# Varying a nanobody against a Paenibacillaceae tail terminator

The target is a tail terminator protein from Paenibacillaceae, possibly just one domain of it.

Target sequence: MDMTAAVAALLREEYPECVVLTGEPGAGGSTPKPFIELRELSGSRQSMLGRRYRRQALLVLRYVPAEAPSPTPENAVSGMTDRLYSLMVSVALPGGGLLKGSGMSHERVDGTLLFKWGAAYDGIEVGQEPPLMRSLQEEVVTNG

Starting nanobody, 112 residues: EVQLVESGGGLVQAGGSLRLSCVASGIISDFGQMAWYRQPPGNERDWVATIRGTTTAYADSVKGRFTVSRDNAKNTLYLQMNSLEPEDTATYYCWDQENPIWGQGTLVTVSS

Modelled complex:
């Protein structure tokens, strides 16, 4: 979700003519062209030493170009492909930090573009310090 | 739920101007990305203009003639259309990216 949201924000900023969908396509009706469907194909999270973790995800962007004579759908796909390889090298996360792009590849299918993008980042689990003071020792004991 | 209501369409002569409005109701967090599209008779909907925050963008066919803007106090998106041409004849639709819904549309007819 956070990686998908970060990528969606970047795409919306860079391609204001494109509708960027991160959920079910066409939830409120038919999706106007051009559009990008963005979804997480797979992901993982691995605990690391201390409270660190590694989050990995593989995203798929499906770009459907406008049906216009200039640029043609074929030329629009070609242009978007080149731009995505450059754009997706790094993606800013909300709250700071960068996602480094990896494993990028593409296919062209019936005038559309499928672009795969992998990313990983290391994070720190948010922990809380023990409560400084609680009257009556209300520390919660979880039963497992 | 969010509803969008477009208005301001009508018949205008070539060279004329119109201002379309799109009033959003329901839950709108920050008046995020919204756009105008148009559907000429017998054709698919085409992108016209987008606004997100203060950033705007336009289709090449309308650049320099159309201006998208918004009035936060009125929760309203506008499309100022100047130097209208017969090719601008279409039903114009408002689109809300954060709640992916269409408005009802407003018909603009530009006569020669």
């Amino acid at each position: 979700m956070d990686m998908t949201a970060a990528v969606a924000a970047l795409l919306r900023e860079e391609y204001p003519e494109c509708v960027v969908l991160t959920g079910e396509p066409g939830a409120g009706g038919s999706t106007p062209k051009p559009f990008i469907e963005l979804r997480e194909l797979s992901g993982s999270r691995q605990s690391m030493l201390g409270r660190r973790y590694r989050r990995q995800a593989l995203l798929v962007l499906r770009y459907v170009p406008a049906e216009a004579p200039s640029p043609t759908p074929e030329n629009a796909v070609s242009g978007m492909t080149d731009r995505l390889y450059s754009l997706m090298v790094s993606v800013a996360l909300p709250g700071g930090g960068l996602l480094k792009g990896s494993g990028m590849s593409h296919e062209r299918v019936d005038g559309t573009l499928l672009f795969k993008w992998g990313a990983a980042y290391d994070g720190i689990e948010v922990g809380q310090e023990p409560p400084l003071m609680r009257s009556l020792q209300e520390e919660v004991v979880t039963n497992g | 739920e969010v509803q969008l209501v477009e208005s301001g369409g009508g018949l205008v002569q070539a060279g004329g101007s119109l201002r379309l409005s799109c009033v959003a109701s329901g839950i709108i967090s920050d008046f995020g990305q919204m756009a105008w599209y148009r559907q000429p008779p017998g054709n698919e909907r085409d992108w016209v203009a987008t606004i997100r925050g203060t950033t705007t963008a336009y289709a090449d066919s309308v650049k320099g003639r159309f201006t998208v803007s918004r009035d936060n106090a009125k929760n309203t998106l506008y499309l100022q259309m100047n130097s209208l041409e017969p090719e601008d004849t279409a039903t114009y639709y408002c689109w809300d990216q954060e709640n992916p819904i269409w408005g009802q549309g407003t018909l603009v007819t530009v006569s020669s």

Both chains are numbered sequentially, without an antibody numbering scheme. Every structure and effect on binding here is a model's estimate, and nothing has been measured.

The starting design sits across a target strand and nearby loops. The binder's Trp47, Thr50 and Ala57 gather around target Pro16, while its Tyr37, Trp95 and Trp102 rest against target Pro32. Between these patches, its Trp95 and Gln97 meet the strand at Val19. Each variant is built on the best design so far, the incumbent, and compared with it.

## Variant 1

Binder arginine 52 changes to glutamate. This CDR2 arginine lies against target Glu13.

The variant is a drop, predicted to bind worse. It has no reliable pose to inspect, but placing one acid beside another plausibly causes repulsion.

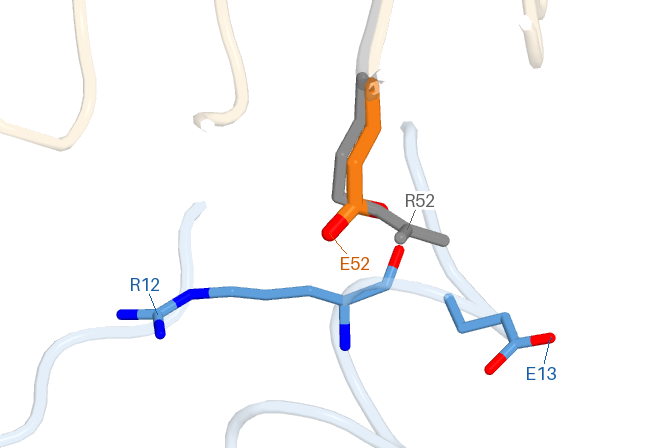
Arginine 52 (gray) to glutamate (orange), overlaid on the earlier pose, with target Arg12 and Glu13 (blue). Dashes in these pictures mark polar contacts in a single prediction; the discussion ignores those that don't recur across predictions.

## Variant 2

Binder glutamine 97 changes to tryptophan. In CDR3, the glutamine touches target Val19 and hydrogen-bonds to the Val20 backbone.

Following this change, the binder is expected to hold less tightly. Its placement becomes uncertain. A bulky indole may fit poorly where a slim polar side chain met the strand.

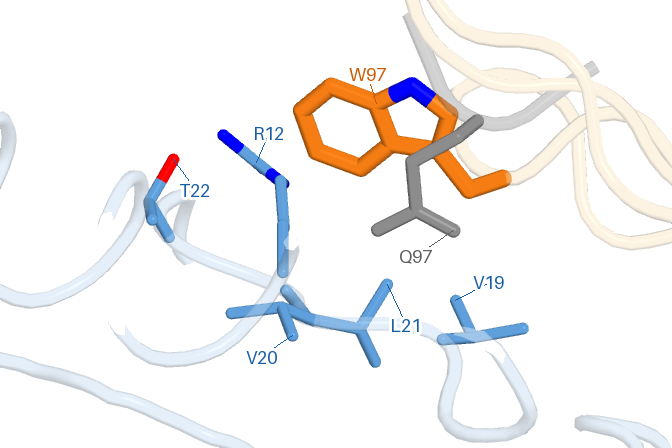
Glutamine 97 to tryptophan, with target Arg12, Val19, Val20 and Leu21.

## Variant 3

Binder arginine 52 changes to glutamate, and threonine 55 to serine. The arginine touches target Glu13; the threonine has no consistent partner.

The computed verdict is reduced binding. Again no dependable pose emerges. Glu52 alone was already unfavorable, and the serine does not rescue it.

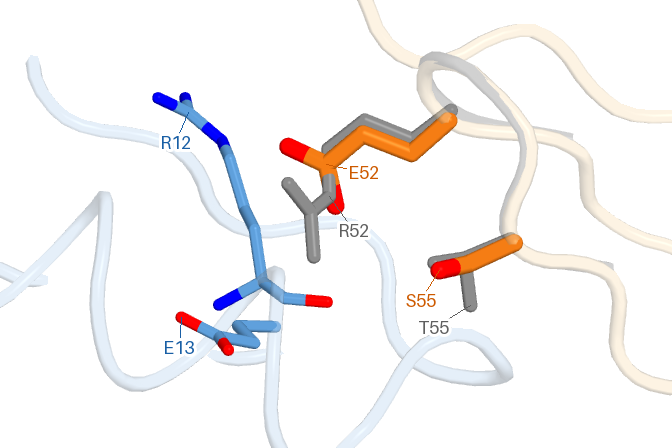
Arginine 52 to glutamate and threonine 55 to serine, overlaid on the earlier pose, with target Arg12 and Glu13.

## Variant 4

Binder proline 100 changes to arginine, and isoleucine 101 to glycine. Neither original CDR3 residue touches the target consistently.

Once both are in the sequence, predicted affinity is higher, and this becomes the incumbent. Arg100 reaches target Leu21 and Pro25, while Gly101 makes no lasting contact. The longer side chain or a more flexible loop could be responsible; this variant cannot separate them.

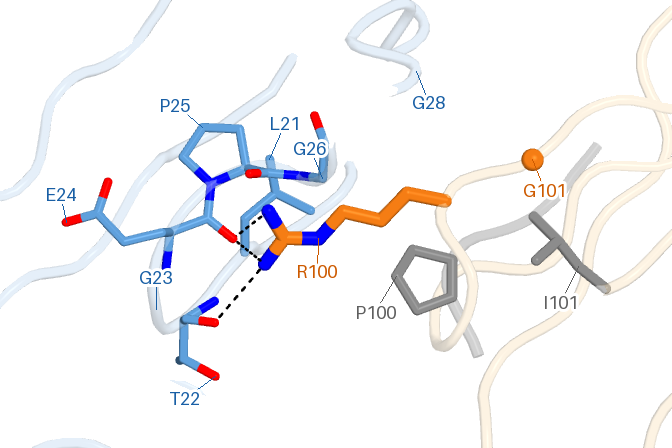
Proline 100 to arginine and isoleucine 101 to glycine, with target Leu21 through Gly26.

## Variant 5

Binder glutamine 97 changes to glutamate. In the incumbent, it touches target Val19 and Leu21 and bonds to the Val20 backbone.

In the model, this substitution outperforms the incumbent and replaces it. Glu97 forms a salt bridge with target Arg12 and still touches Leu21. Binder Arg100 also gains a backbone-to-backbone hydrogen bond with target Ser30. Adding a complementary charge at nearly the same size probably explains the gain.

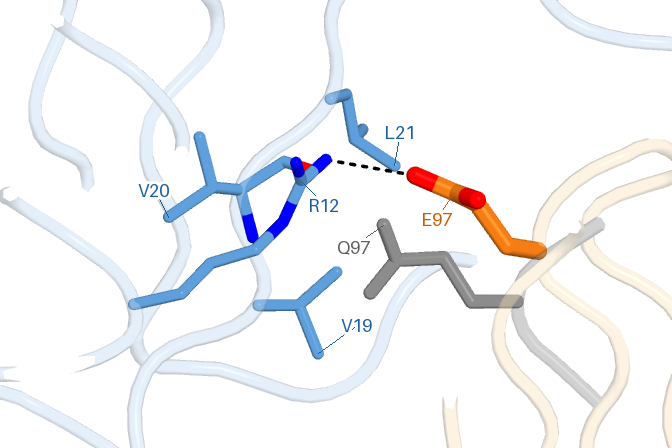
Glutamine 97 to glutamate, with target Arg12, Val19, Val20 and Leu21.

## Variant 6

Binder phenylalanine 31 changes to aspartate, glutamine 33 to arginine, and arginine 100 to leucine. Phe31 has no regular contact, and Gln33 grazes target Arg12 and Val19. Arg100 touches target Pro25 and Gly29, bonds to Ser30 and forms a salt bridge with Glu37.

This variant is dropped, with far worse predicted binding. Asp31 finds no partner, Arg33 bonds to the target's Pro16 backbone, and Leu100 only brushes Leu21 and Ala27. Binder Thr50 and Glu97 gain backbone bonds to the target, but Trp95 and Trp102 lose theirs with Ser30. Weakening that side of the interface may be costly, though no single change can be blamed.

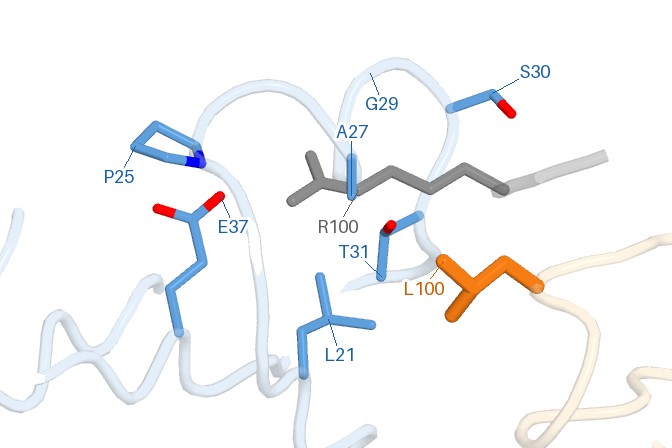
Arginine 100 to leucine, with target Leu21, Pro25, Ala27, Ser30 and Glu37.

## Variant 7

Binder arginine 52 changes to asparagine. The arginine now lies against target Arg12, close to a like charge.

With this change, the binder is expected to bind less tightly. Asn52 hardly reaches Arg12. The lost packing may outweigh any relief from repulsion.

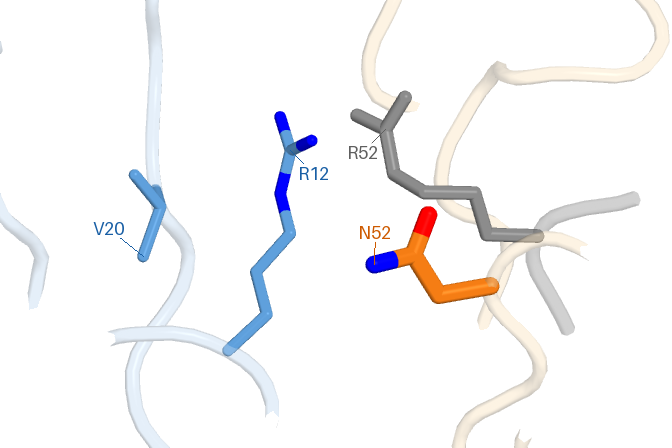
Arginine 52 to asparagine, with target Arg12 and Val20.

## Variant 8

Binder glutamine 33 changes to arginine. This CDR1 glutamine only skims target Arg12 and Val19.

The predicted verdict is weaker binding. Arg33 and binder Thr50 bond to the target's Pro16 backbone, but binder Trp95, Arg100 and Trp102 all lose hydrogen bonds to Ser30. Crowding another positive charge near binder Arg52 and target Arg12 may shift the fit.

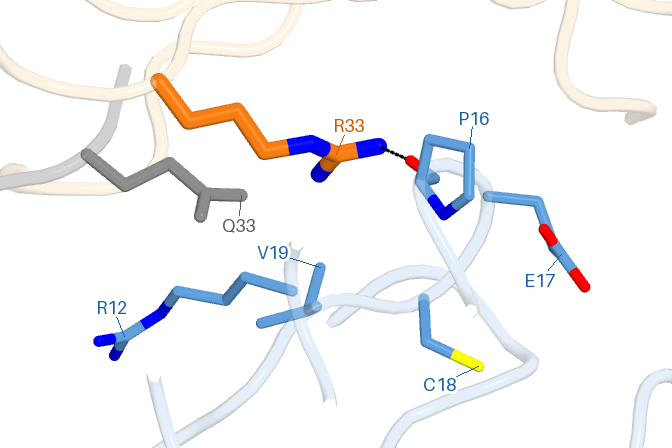
Glutamine 33 to arginine, with target Arg12, Pro16, Cys18 and Val19.

## Variant 9

Binder tryptophan 95 changes to phenylalanine. The tryptophan contacts target Val19, Thr31 and Pro32 and bonds to the Ser30 backbone.

With phenylalanine in place, computed affinity is much lower. The ring keeps Val19 and Pro32 but loses Thr31 and cannot donate a hydrogen bond. Binder Arg100 and Trp102 also release Ser30. The larger indole seems to support this whole patch.

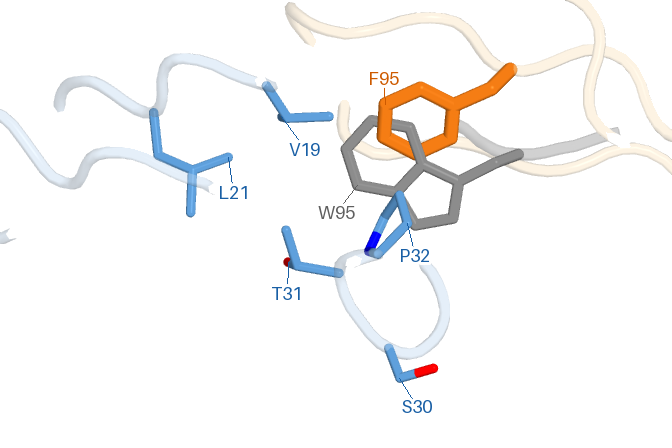
Tryptophan 95 to phenylalanine, with target Val19, Ser30, Thr31 and Pro32.

## Variant 10

Binder glutamine 33 changes to arginine, arginine 52 to asparagine, and threonine 55 to aspartate. Gln33 grazes target Arg12 and Val19, Arg52 lies against Arg12, and Thr55 has no stable contact.

The set is predicted to outperform the incumbent and is carried forward. Arg33 now bonds to the backbones of target Arg12, Tyr15 and Cys18 and rests on Arg12 and Pro16. Asn52 barely meets Arg12, and Asp55 has no partner. Binder Thr50 engages Pro16; Trp95 and Arg100 lose their Ser30 bonds, but Trp102 keeps its own.

Arg33 and Asn52 each fared worse alone. Removing one arginine may let the other settle beside target Arg12, although Asp55 is untested alone and could contribute.

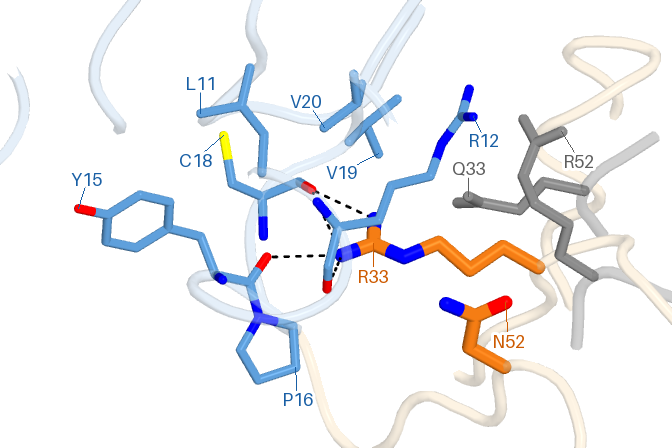
Glutamine 33 to arginine and arginine 52 to asparagine, with target Arg12, Tyr15, Pro16 and Cys18.

## Variant 11

Binder phenylalanine 31 changes to aspartate. The phenylalanine has no persistent target contact.

The variant is set aside, as modelled binding is worse. Asp31 also makes no contact, and binder Glu97 slips off target Val20. Direct contacts explain little; the ring may help shape CDR1.

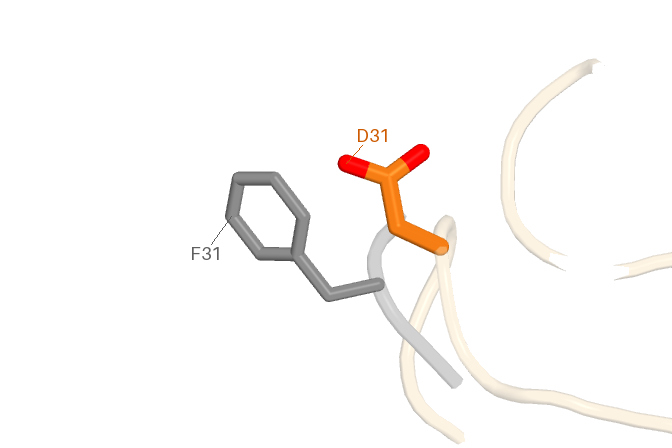
Phenylalanine 31 to aspartate, with no target residue near enough to draw.

## Variant 12

Binder glycine 101 changes back to isoleucine. The glycine has no regular target partner.

Following this change, the binder is expected to bind about as tightly, so the incumbent stays. Ile101 has no partner either, though binder Arg100 regains target Pro25. This suggests that Arg100 supplied most of the gain in variant 4, although the background has since changed.

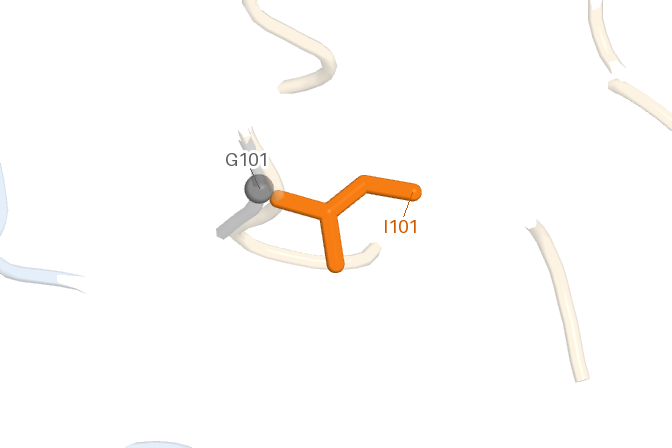
Glycine 101 to isoleucine, with no target residue within drawing range.

## Variant 13

Binder arginine 33 changes to lysine, threonine 50 to isoleucine, and glutamate 97 to tyrosine. Arg33 bonds to the target backbone at Arg12, Tyr15 and Cys18, and Thr50 at Pro16. Glu97 pairs with Arg12 and touches Val19 and Val20.

The computed verdict is greatly reduced binding, with no trustworthy pose. Lysine lacks arginine's spread of hydrogen-bond donors, isoleucine has no hydroxyl, and tyrosine has no negative charge. Any or all of these losses could matter.

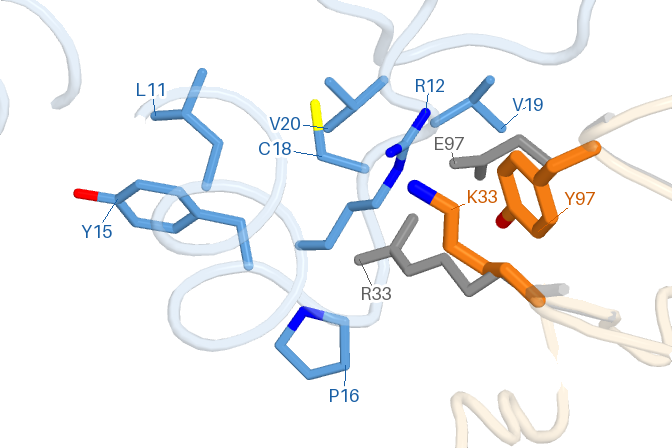
Arginine 33 to lysine and glutamate 97 to tyrosine, overlaid on the earlier pose, with target Arg12, Tyr15, Cys18 and Val19.

## Variant 14

Binder arginine 100 changes to tyrosine. The arginine rests on target Leu21 and bonds to the Thr22 backbone.

Once tyrosine is present, predicted affinity is far lower. Yet Tyr100 touches target Leu21, Gly23 and Pro25 and bonds to Thr22 and Gly23, while binder Trp95 loses Thr31. These contacts do not explain so large a fall. Positive charge may matter near the target's Glu24 and Glu37.

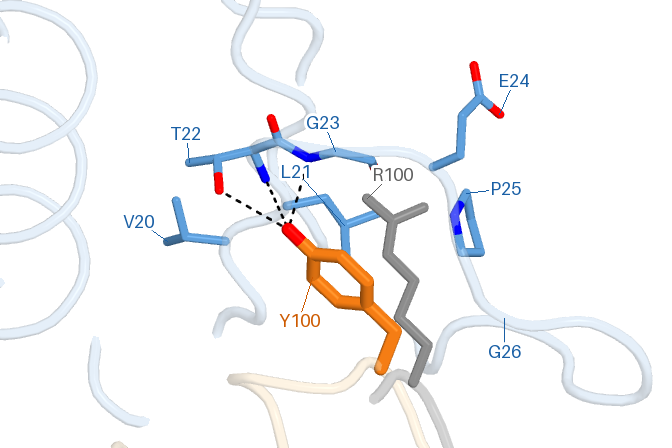
Arginine 100 to tyrosine, with target Leu21, Thr22, Gly23, Glu24 and Pro25.

## Variant 15

Binder glycine 32 changes to alanine. The glycine makes no sustained target contact.

In the prediction, this substitution underperforms the incumbent. Ala32 gains no contact, binder Arg33 loses its packing on target Pro16, and Glu97 leaves Val20. Glycine may permit a backbone shape that positions its neighbor.

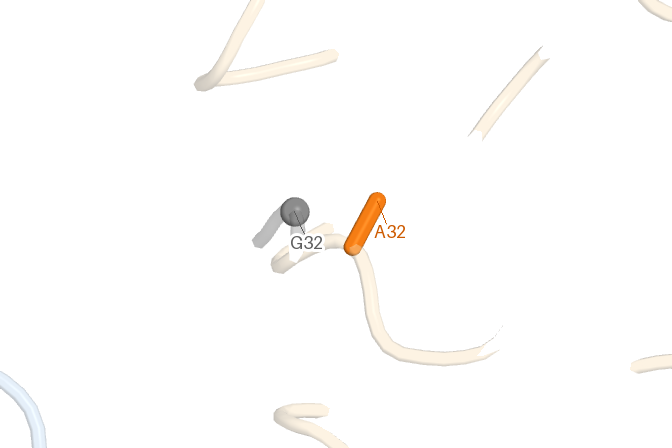
Glycine 32 to alanine, with no target residue close enough to show.

## What this target wants

Variant 10 is the best design overall, with a confidently modelled interface and far better predicted binding than the start. It carries Arg33, Asn52, Asp55, Glu97, Arg100 and Gly101.

Final sequence: EVQLVESGGGLVQAGGSLRLSCVASGIISDFGRMAWYRQPPGNERDWVATINGTDTAYADSVKGRFTVSRDNAKNTLYLQMNSLEPEDTATYYCWDEENRGWGQGTLVTVSS

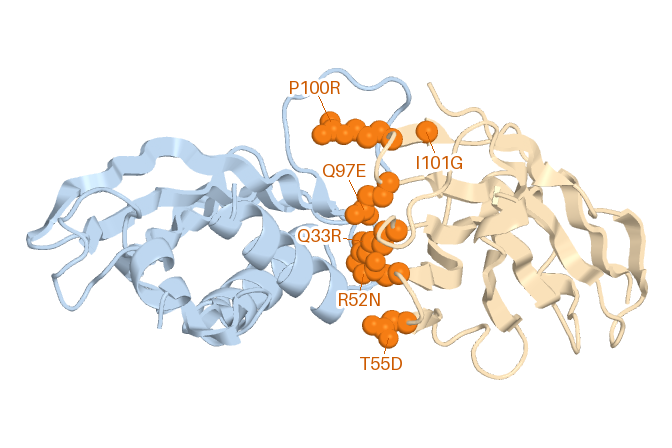
The final complex, with the target pale blue, the binder pale orange and side chains that differ from the start as orange spheres.

The predictions favor a polar grip around target Arg12: glutamate at binder position 97 for the salt bridge, and arginine at 33 for the nearby backbone. That arginine is favored only in company with Asn52 and Asp55. They also favor a large indole at 95 against target Val19, Thr31 and Pro32, and a long, positive side chain at 100 beside Leu21 and Thr22.

The binder's Trp47, Thr50 and Ala57 cover target Pro16, and its Tyr37 and Trp102 cover Pro32, with Trp102 also bonding to Ser30. None of these five was changed alone. Binder position 101 accepts either glycine or isoleucine.

The predictions disfavor bulky aromatics at binder positions 97 and 100, a smaller ring at 95, glutamate at 52 in the starting design, and arginines at both 33 and 52. They also favor keeping Phe31 and Gly32, which appear to matter without touching the target consistently.